Side-chain replacements in a minibinder against prefoldin subunit beta

The target was prefoldin subunit beta from Bacillota: MLEEKDLQAIAQLMEKQKQEIMSETKGLLSQQKQEILDETTQRMKVLLDTEVTPKFNLLAENQKIMLDKLAPKSELEELRSEVSVLKLAIRSINQEIAELKKAQ

The starting minibinder was: MSEEEERRLERAEERLIRQLRAVLRLLRHVHRKHKELFRRHASDEDEELRAALESSVDTTESLLEVFERIFRMARRAERERRRRRRRRRRR

Predicted complex (target, then binder):
Amino acid sequence: MLEEKDLQAIAQLMEKQKQEIMSETKGLLSQQKQEILDETTQRMKVLLDTEVTPKFNLLAENQKIMLDKLAPKSELEELRSEVSVLKLAIRSINQEIAELKKAQ
Amino acid sequence: MSEEEERRLERAEERLIRQLRAVLRLLRHVHRKHKELFRRHASDEDEELRAALESSVDTTESLLEVFERIFRMARRAERERRRRRRRRRRR
Repeated sequence: MLEEKDLQAIAQLMEKQKQEIMSETKGLLSQQKQEILDETTQRMKVLLDTEVTPKFNLLAENQKIMLDKLAPKSELEELRSEVSVLKLAIRSINQEIAELKKAQ
Repeated sequence: MSEEEERRLERAEERLIRQLRAVLRLLRHVHRKHKELFRRHASDEDEELRAALESSVDTTESLLEVFERIFRMARRAERERRRRRRRRRRR
């Protein structure tokens, strides 16, 4: 059919247009997602500073009361040690978040 | 961004996710221990002790909620950065 060459040319143009639209859409989504990732890192830091740290301080105060009043102390000392590990982990988490923010 | 700097970020992300998982596991354990202590001493006449135990149960529960949010945020961010890195390497 003489029209097959014309149909092939139209199909190539449509495929080229589709590729251009998909490429532009992918670029816009990537930019939007990078902005969301940067904001997320900042929000994690805010939550750690404003909600997590004060709650650990309160927990530590409560553990002092428990250690003064309860036996057996070995169970309470283990629990205190576990809370201390959590506090160290939070410091490490803050360092990782700071590292991620420096790259941005 | 250099390839070396990008690798540094990937490792920081991996460490962050691993640390948050460990925090959640340990915090769930710590929360359970505080709940057991509170139940064990629920009828203790010492009001200050009961209040401290109750406060510790509430505080560890709240911490779990906050860390679960932080963990979900960190995993979402990791998945999006991983997708973006794969697309750049391919094209």

All structures and binding effects described here were predicted by computation, and none was measured in an experiment.

1. R83W scored level with the starting design, which remained the template, the best design so far and the basis for the next variant. Neither arginine nor tryptophan at this site in the binder's second helix made steady contact with the target. Elsewhere, binder Arg8 gained a salt bridge to target Glu99.

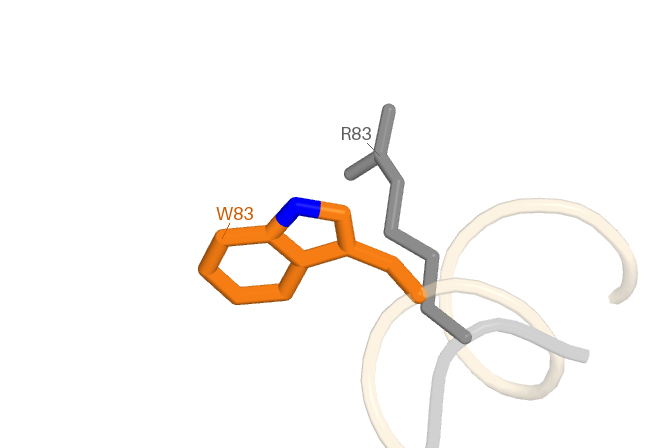
R83W, with the old binder laid onto the new pose, the old side chain gray and the new one orange; target residues, blue in close-ups, are too distant to appear. In every panel, a dashed line is a polar contact in that particular model; the text counts only contacts that most of the models share.

2. The E48M variant matched the template and was set aside. Early in the second helix, binder Glu48 had rested against target Ile65 and Lys69, forming a salt bridge with the lysine. Methionine kept both neighbors without the charge, suggesting that this bridge was dispensable.

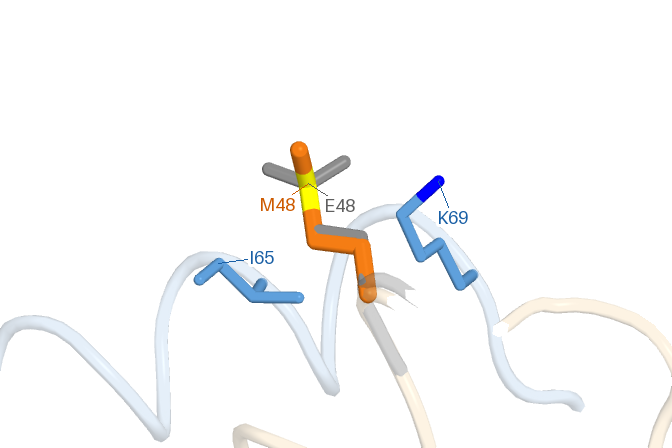
E48M beside target Ile65 and Lys69.

3. S56N scored above the template. In the second helix, binder Ser56 had offered only a hydrogen bond to target Asn62. Asparagine preserved that bond, added another to the backbone of target Leu59, and packed against both residues. Its longer reach and amide group probably suited this partly polar site. The variant became the template.

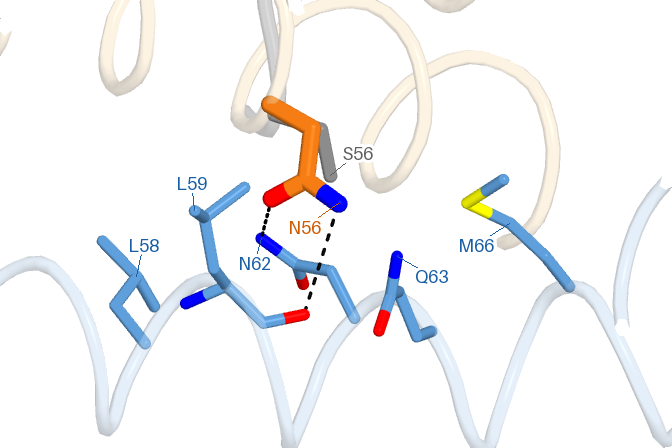
S56N among target Leu58, Leu59, Asn62, Gln63 and Met66.

4. With R15K/L53Q, the design scored about the same as the template, which was retained. Binder Lys15, in the first helix, reproduced arginine's packing and salt bridge with target Glu96, while Gln53, in the second, took over leucine's contact with target Met66. Binder Glu48 lost its packing against target Lys69.

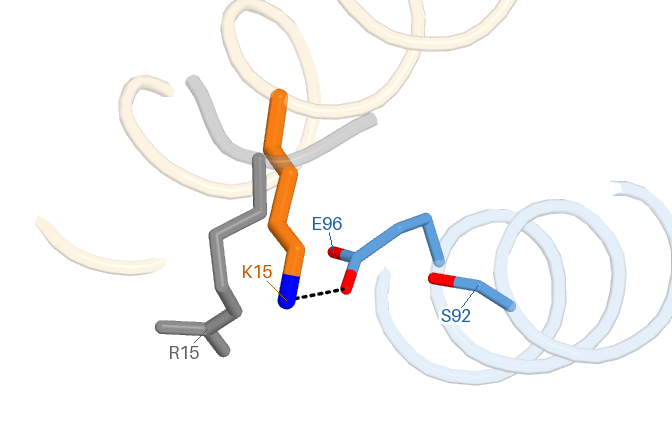
R15K near target Ser92 and Glu96.

5. L16F scored below the template and was discarded. Leu16, in the binder's first helix, had nestled against target Ile93, Glu96 and Ile97, and phenylalanine also reached Met44 and Leu100. However, binder Gln19 and Leu20 lost their packing against target Ser92 and Ile93, respectively, and binder Arg84 lost a hydrogen bond to target Gln34. The rigid ring may have gained its contacts by disturbing the wider fit.

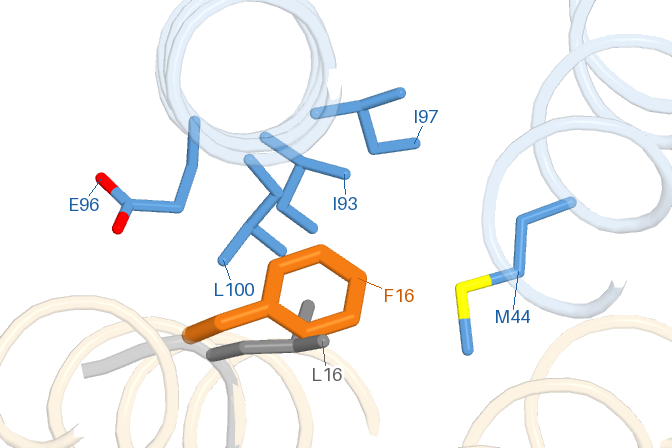
L16F among target Met44, Ile93, Glu96, Ile97 and Leu100, with the old binder laid onto the new pose.

6. R79E scored on a par with the template and was not kept. This second-helix position had no lasting contact with the target before or after, which probably explained why reversing its charge mattered so little.

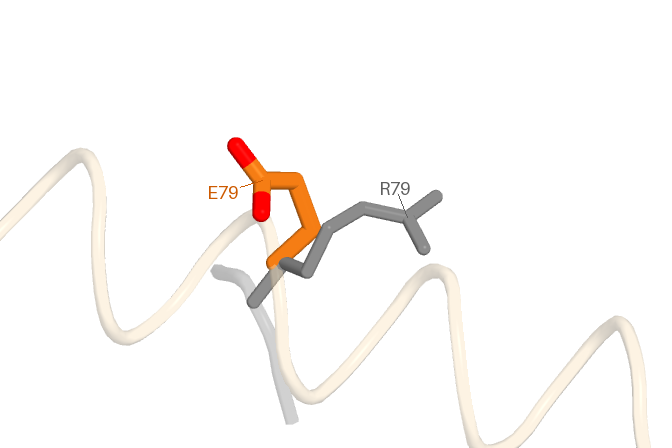
R79E, with no target residue near enough to draw.

7. The H34E/M73A variant fell below the template. In the first helix, binder His34 had lain against target Met66 and Leu79, whereas glutamate only grazed Leu79. In the second, binder Met73 had covered target Thr40, Arg43 and Met44, whereas alanine scarcely reached Thr40. Lost packing at either site, or a charge beside hydrophobic residues, could have been responsible. Both replacements were dropped.

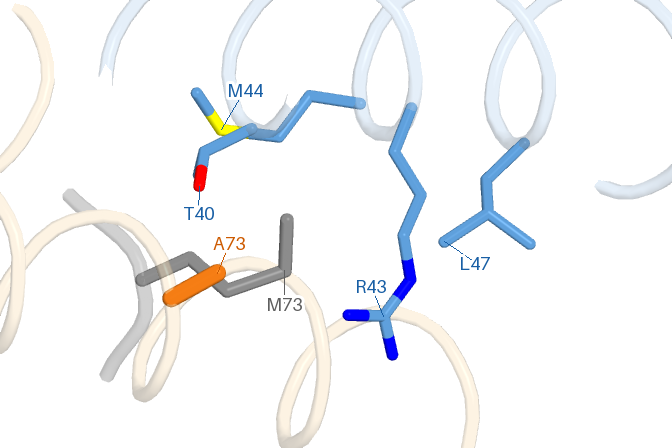
M73A opposite target Thr40, Arg43, Met44 and Leu47.

8. A52V/L63Y, both in the second helix, scored below the template and was rejected. Binder Val52 kept alanine's contacts with target Asn62 and Ile65. Binder Leu63 had fitted against target Val52, Lys55, Phe56 and Leu59; tyrosine gave up Leu59 but hydrogen-bonded to the backbone of target Val52 and Phe56. Contacts along the binder's first helix also shifted, hinting at crowding by the ring, although the effects of the two replacements could not be separated.

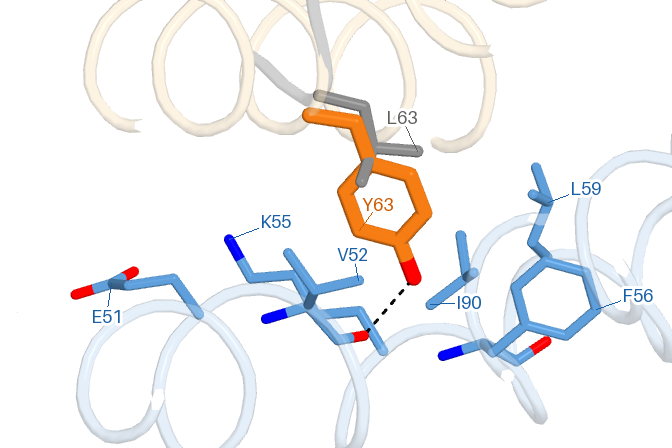
L63Y amid target Val52, Lys55, Phe56 and Leu59.

9. L63A scored level with the template and was not adopted. Of leucine's target partners, Val52, Lys55, Phe56 and Leu59, alanine retained only Lys55. Binder Leu27 and Val66 picked up contacts with target Phe56 and Val52, respectively, perhaps compensating for the smaller side chain.

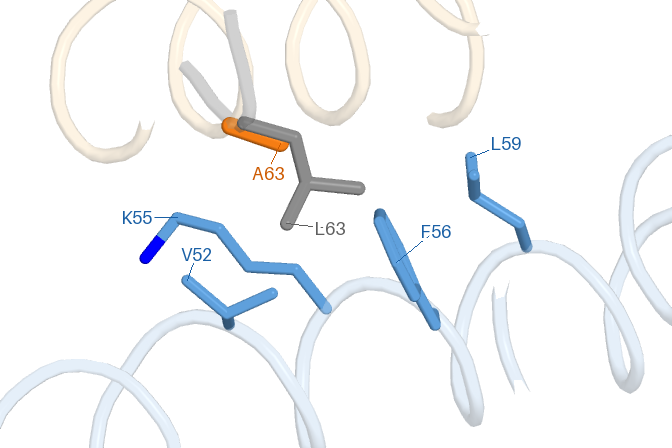
L63A facing target Val52, Lys55, Phe56 and Leu59.

10. A77F/E80Q scored neither above nor below the template, which stayed in place. Late in the second helix, binder Phe77 settled against target Leu37, which alanine had only brushed. Binder Gln80 surrendered glutamate's packing against that same leucine and just skimmed target Ile36, so gain and loss may have cancelled.

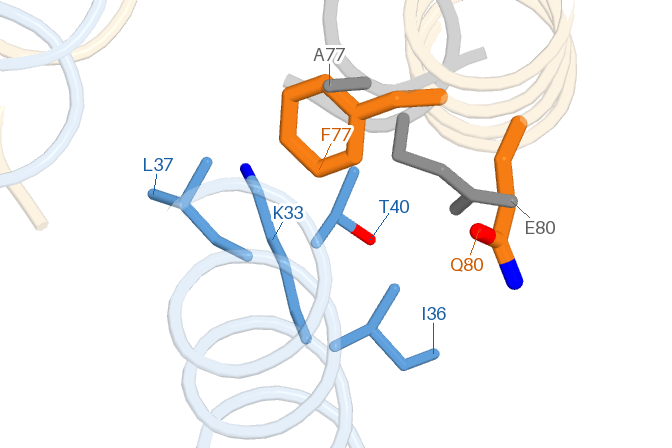
A77F/E80Q near target Lys33, Ile36, Leu37 and Thr40.

11. The H29K replacement came out even with the template and was left behind. Binder His29, in the first helix, had hydrogen-bonded to target Glu82; lysine lay against it and formed a salt bridge. Exchanging one polar interaction for another apparently added little to predicted binding.

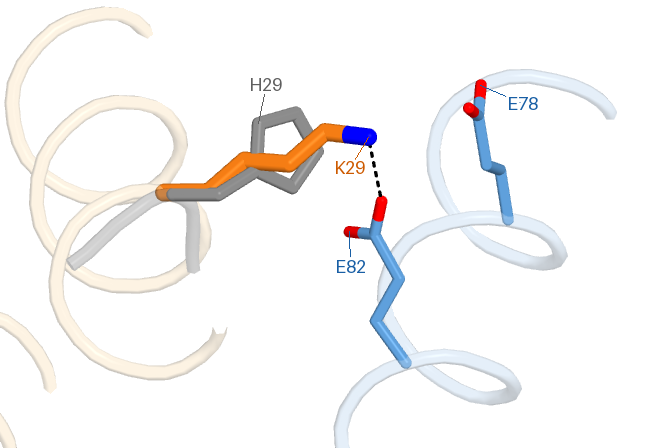
H29K beside target Glu78 and Glu82.

12. S62L scored much like the template and was not retained. Serine and leucine at this second-helix position both leaned on target Lys55. The extra hydrophobic bulk found no new partner.

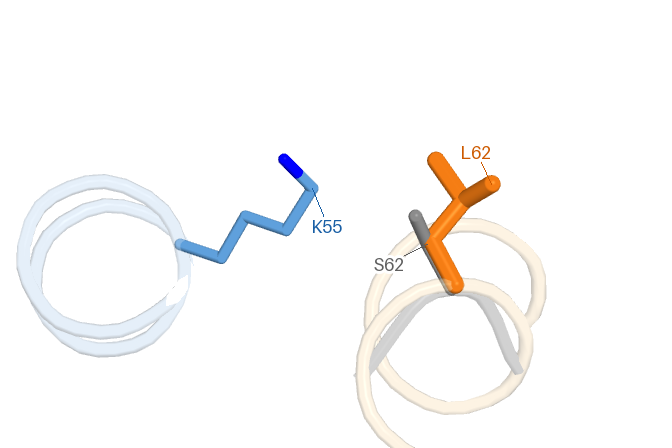
S62L next to target Lys55.

13. H34F scored on a level with the template, so histidine stayed. Phenylalanine preserved the contacts with target Met66 and Leu79 and extended to Gln63. Either ring seemed able to cover this largely hydrophobic patch.

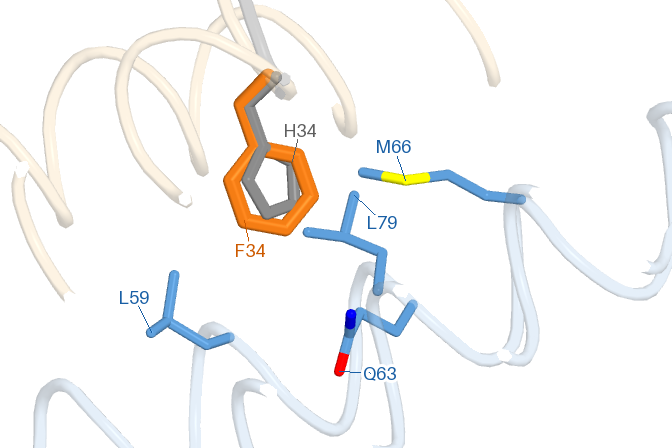
H34F among target Leu59, Gln63, Met66 and Leu79.

14. H41Y/F67L scored above the template. At the end of the first helix, binder Tyr41 kept histidine's contact with target Leu70 and also reached Pro72 in the same loop. In the second helix, binder Phe67 had touched target Leu48, Val52 and Ile90, whereas leucine met Val52 and Phe56. Binder Gln19 gained a hydrogen bond to the backbone of target Ile93 while losing its packing against Ser92. Broader coverage of the loop, an easier hydrophobic fit, or both may have helped. The pair joined S56N in the new template.

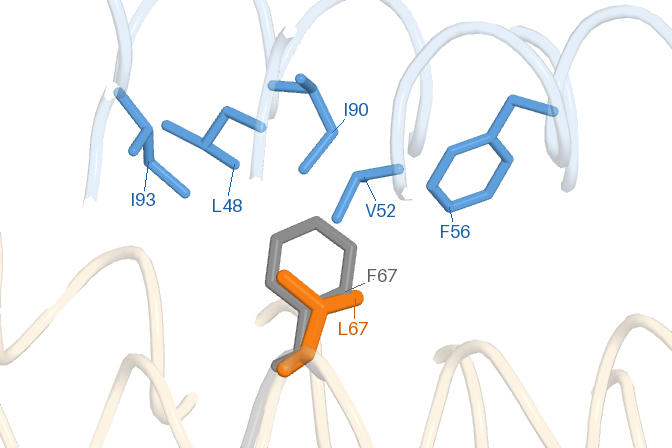
F67L among target Leu48, Val52, Phe56, Ile90 and Ile93.

15. The V23L/A74Y variant scored below the template and was discarded. Binder Leu23, in the first helix, added target Ile90 to valine's contact with Leu86. Binder Tyr74, in the second, pressed against target Thr40 and Met44, where alanine had hardly reached Met44. Yet binder Arg8 lost its salt bridge to target Glu99, and binder Leu9 and Ala12 lost packing against target Leu100 and Glu99, respectively. The added bulk may have eased that end of the binder away.

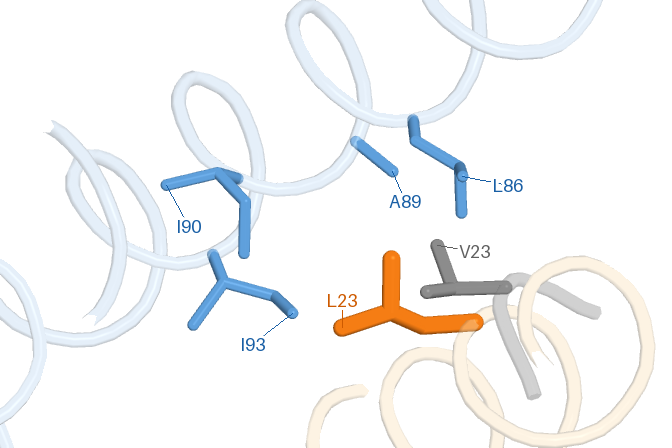
V23L near target Leu86, Ala89, Ile90 and Ile93.

16. L16M/I70M scored about even with the template and was not carried forward. Binder Met16 kept target Glu96 and Ile97 as neighbors and traded Ile93 for Met44 and Leu100. In the second helix, binder Met70 preserved isoleucine's contacts with target Met44, Leu47 and Leu48. Flexible methionine was perhaps easier to accommodate at position 16 than phenylalanine had been.

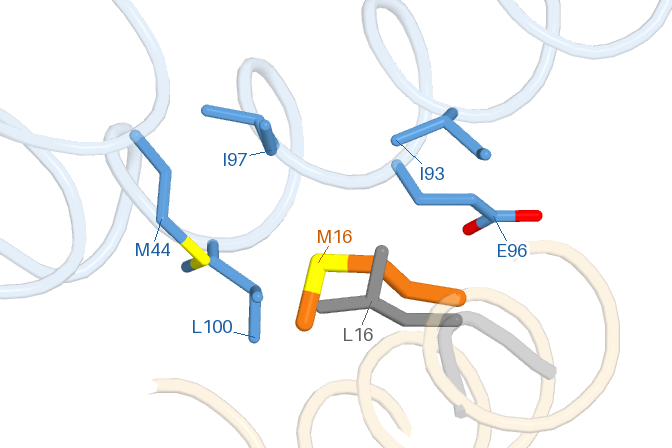
L16M among target Met44, Ile93, Glu96, Ile97 and Leu100.

17. A77V matched the template and was set aside. Valine turned alanine's glancing contacts with target Leu37 and Thr40 into closer packing, while binder Leu67 lost touch with target Phe56. The contacts gave no clear reason for the absence of a gain.

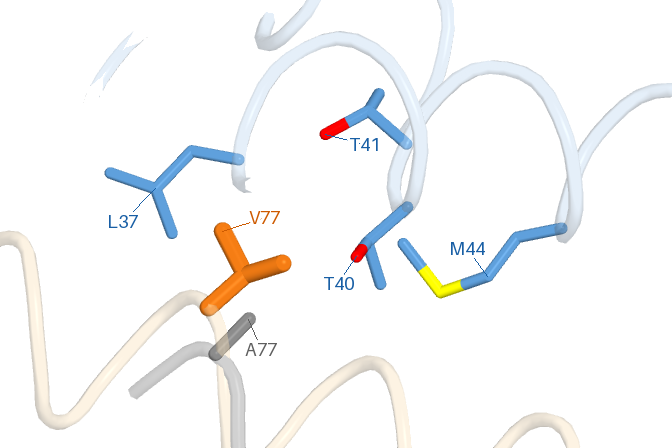
A77V facing target Leu37, Thr40, Thr41 and Met44.

18. With R40E/A77V, the design scored level with the template, which was kept. Binder Val77 again met target Leu37 and Thr40, while the charge reversal in the first helix removed Arg40's salt bridge to target Glu75. Since A77V alone had been neutral, that bridge probably contributed little.

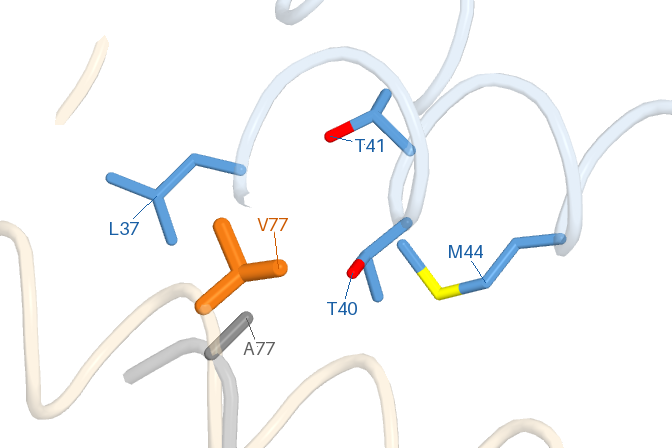
A77V in the paired variant, with target Leu37, Thr40, Thr41 and Met44.

19. H34Y/L49A scored on a par with the template and was not adopted. Binder Tyr34 kept histidine's contact with target Leu79, lost Met66, and gained packing and a hydrogen bond with Gln63. In the second helix, binder Ala49 retained leucine's contacts with target Lys69 and Leu70 but also lost Met66. The new bond may have offset the thinner packing.

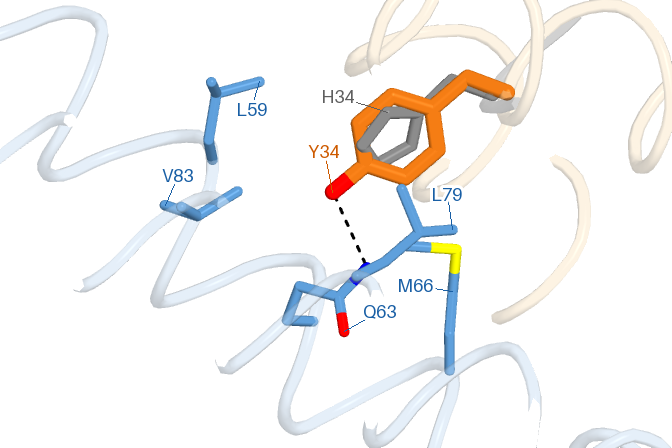
H34Y among target Leu59, Gln63, Met66, Leu79 and Val83.

The best design overall carried H41Y/S56N/F67L, scored above the starting design and had a confidently predicted interface: MSEEEERRLERAEERLIRQLRAVLRLLRHVHRKHKELFRRYASDEDEELRAALESNVDTTESLLEVLERIFRMARRAERERRRRRRRRRRR

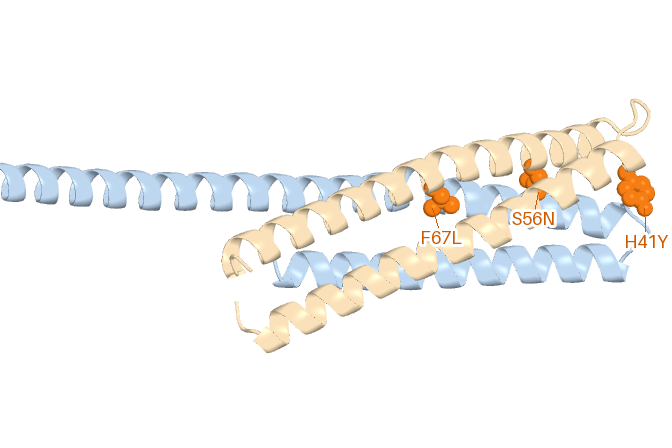
The final complex, with the target pale blue, the binder pale orange and the H41Y/S56N/F67L side chains as orange spheres.

For this target, the predictions favored a long, mostly hydrophobic face spread over both binder helices. On the first, Leu16, Leu20, Val23, Leu26, Leu27 and Val30 covered the target stripe through Leu79, Leu86, Ile93 and Ile97. On the second, Leu63, Val66, Leu67, Ile70 and Met73 followed the target from Thr40 to Leu59. The clearest single preference was for asparagine at binder position 56, bonding to target Asn62 and the backbone of Leu59. Binder Tyr41 against the target loop and Leu67 against target Val52 and Phe56 were favored as a pair. Binder position 16 suited leucine or methionine, and position 34 accepted histidine, phenylalanine or tyrosine.

The predictions disfavored phenylalanine at binder position 16, the paired enlargements A52V/L63Y and V23L/A74Y, and the loss of packing in H34E/M73A. Adding or removing the salt bridges tested, or changing residues away from the target, made little difference. Overall, the models favored side chains that extended contact while preserving the fit along the rest of the helices.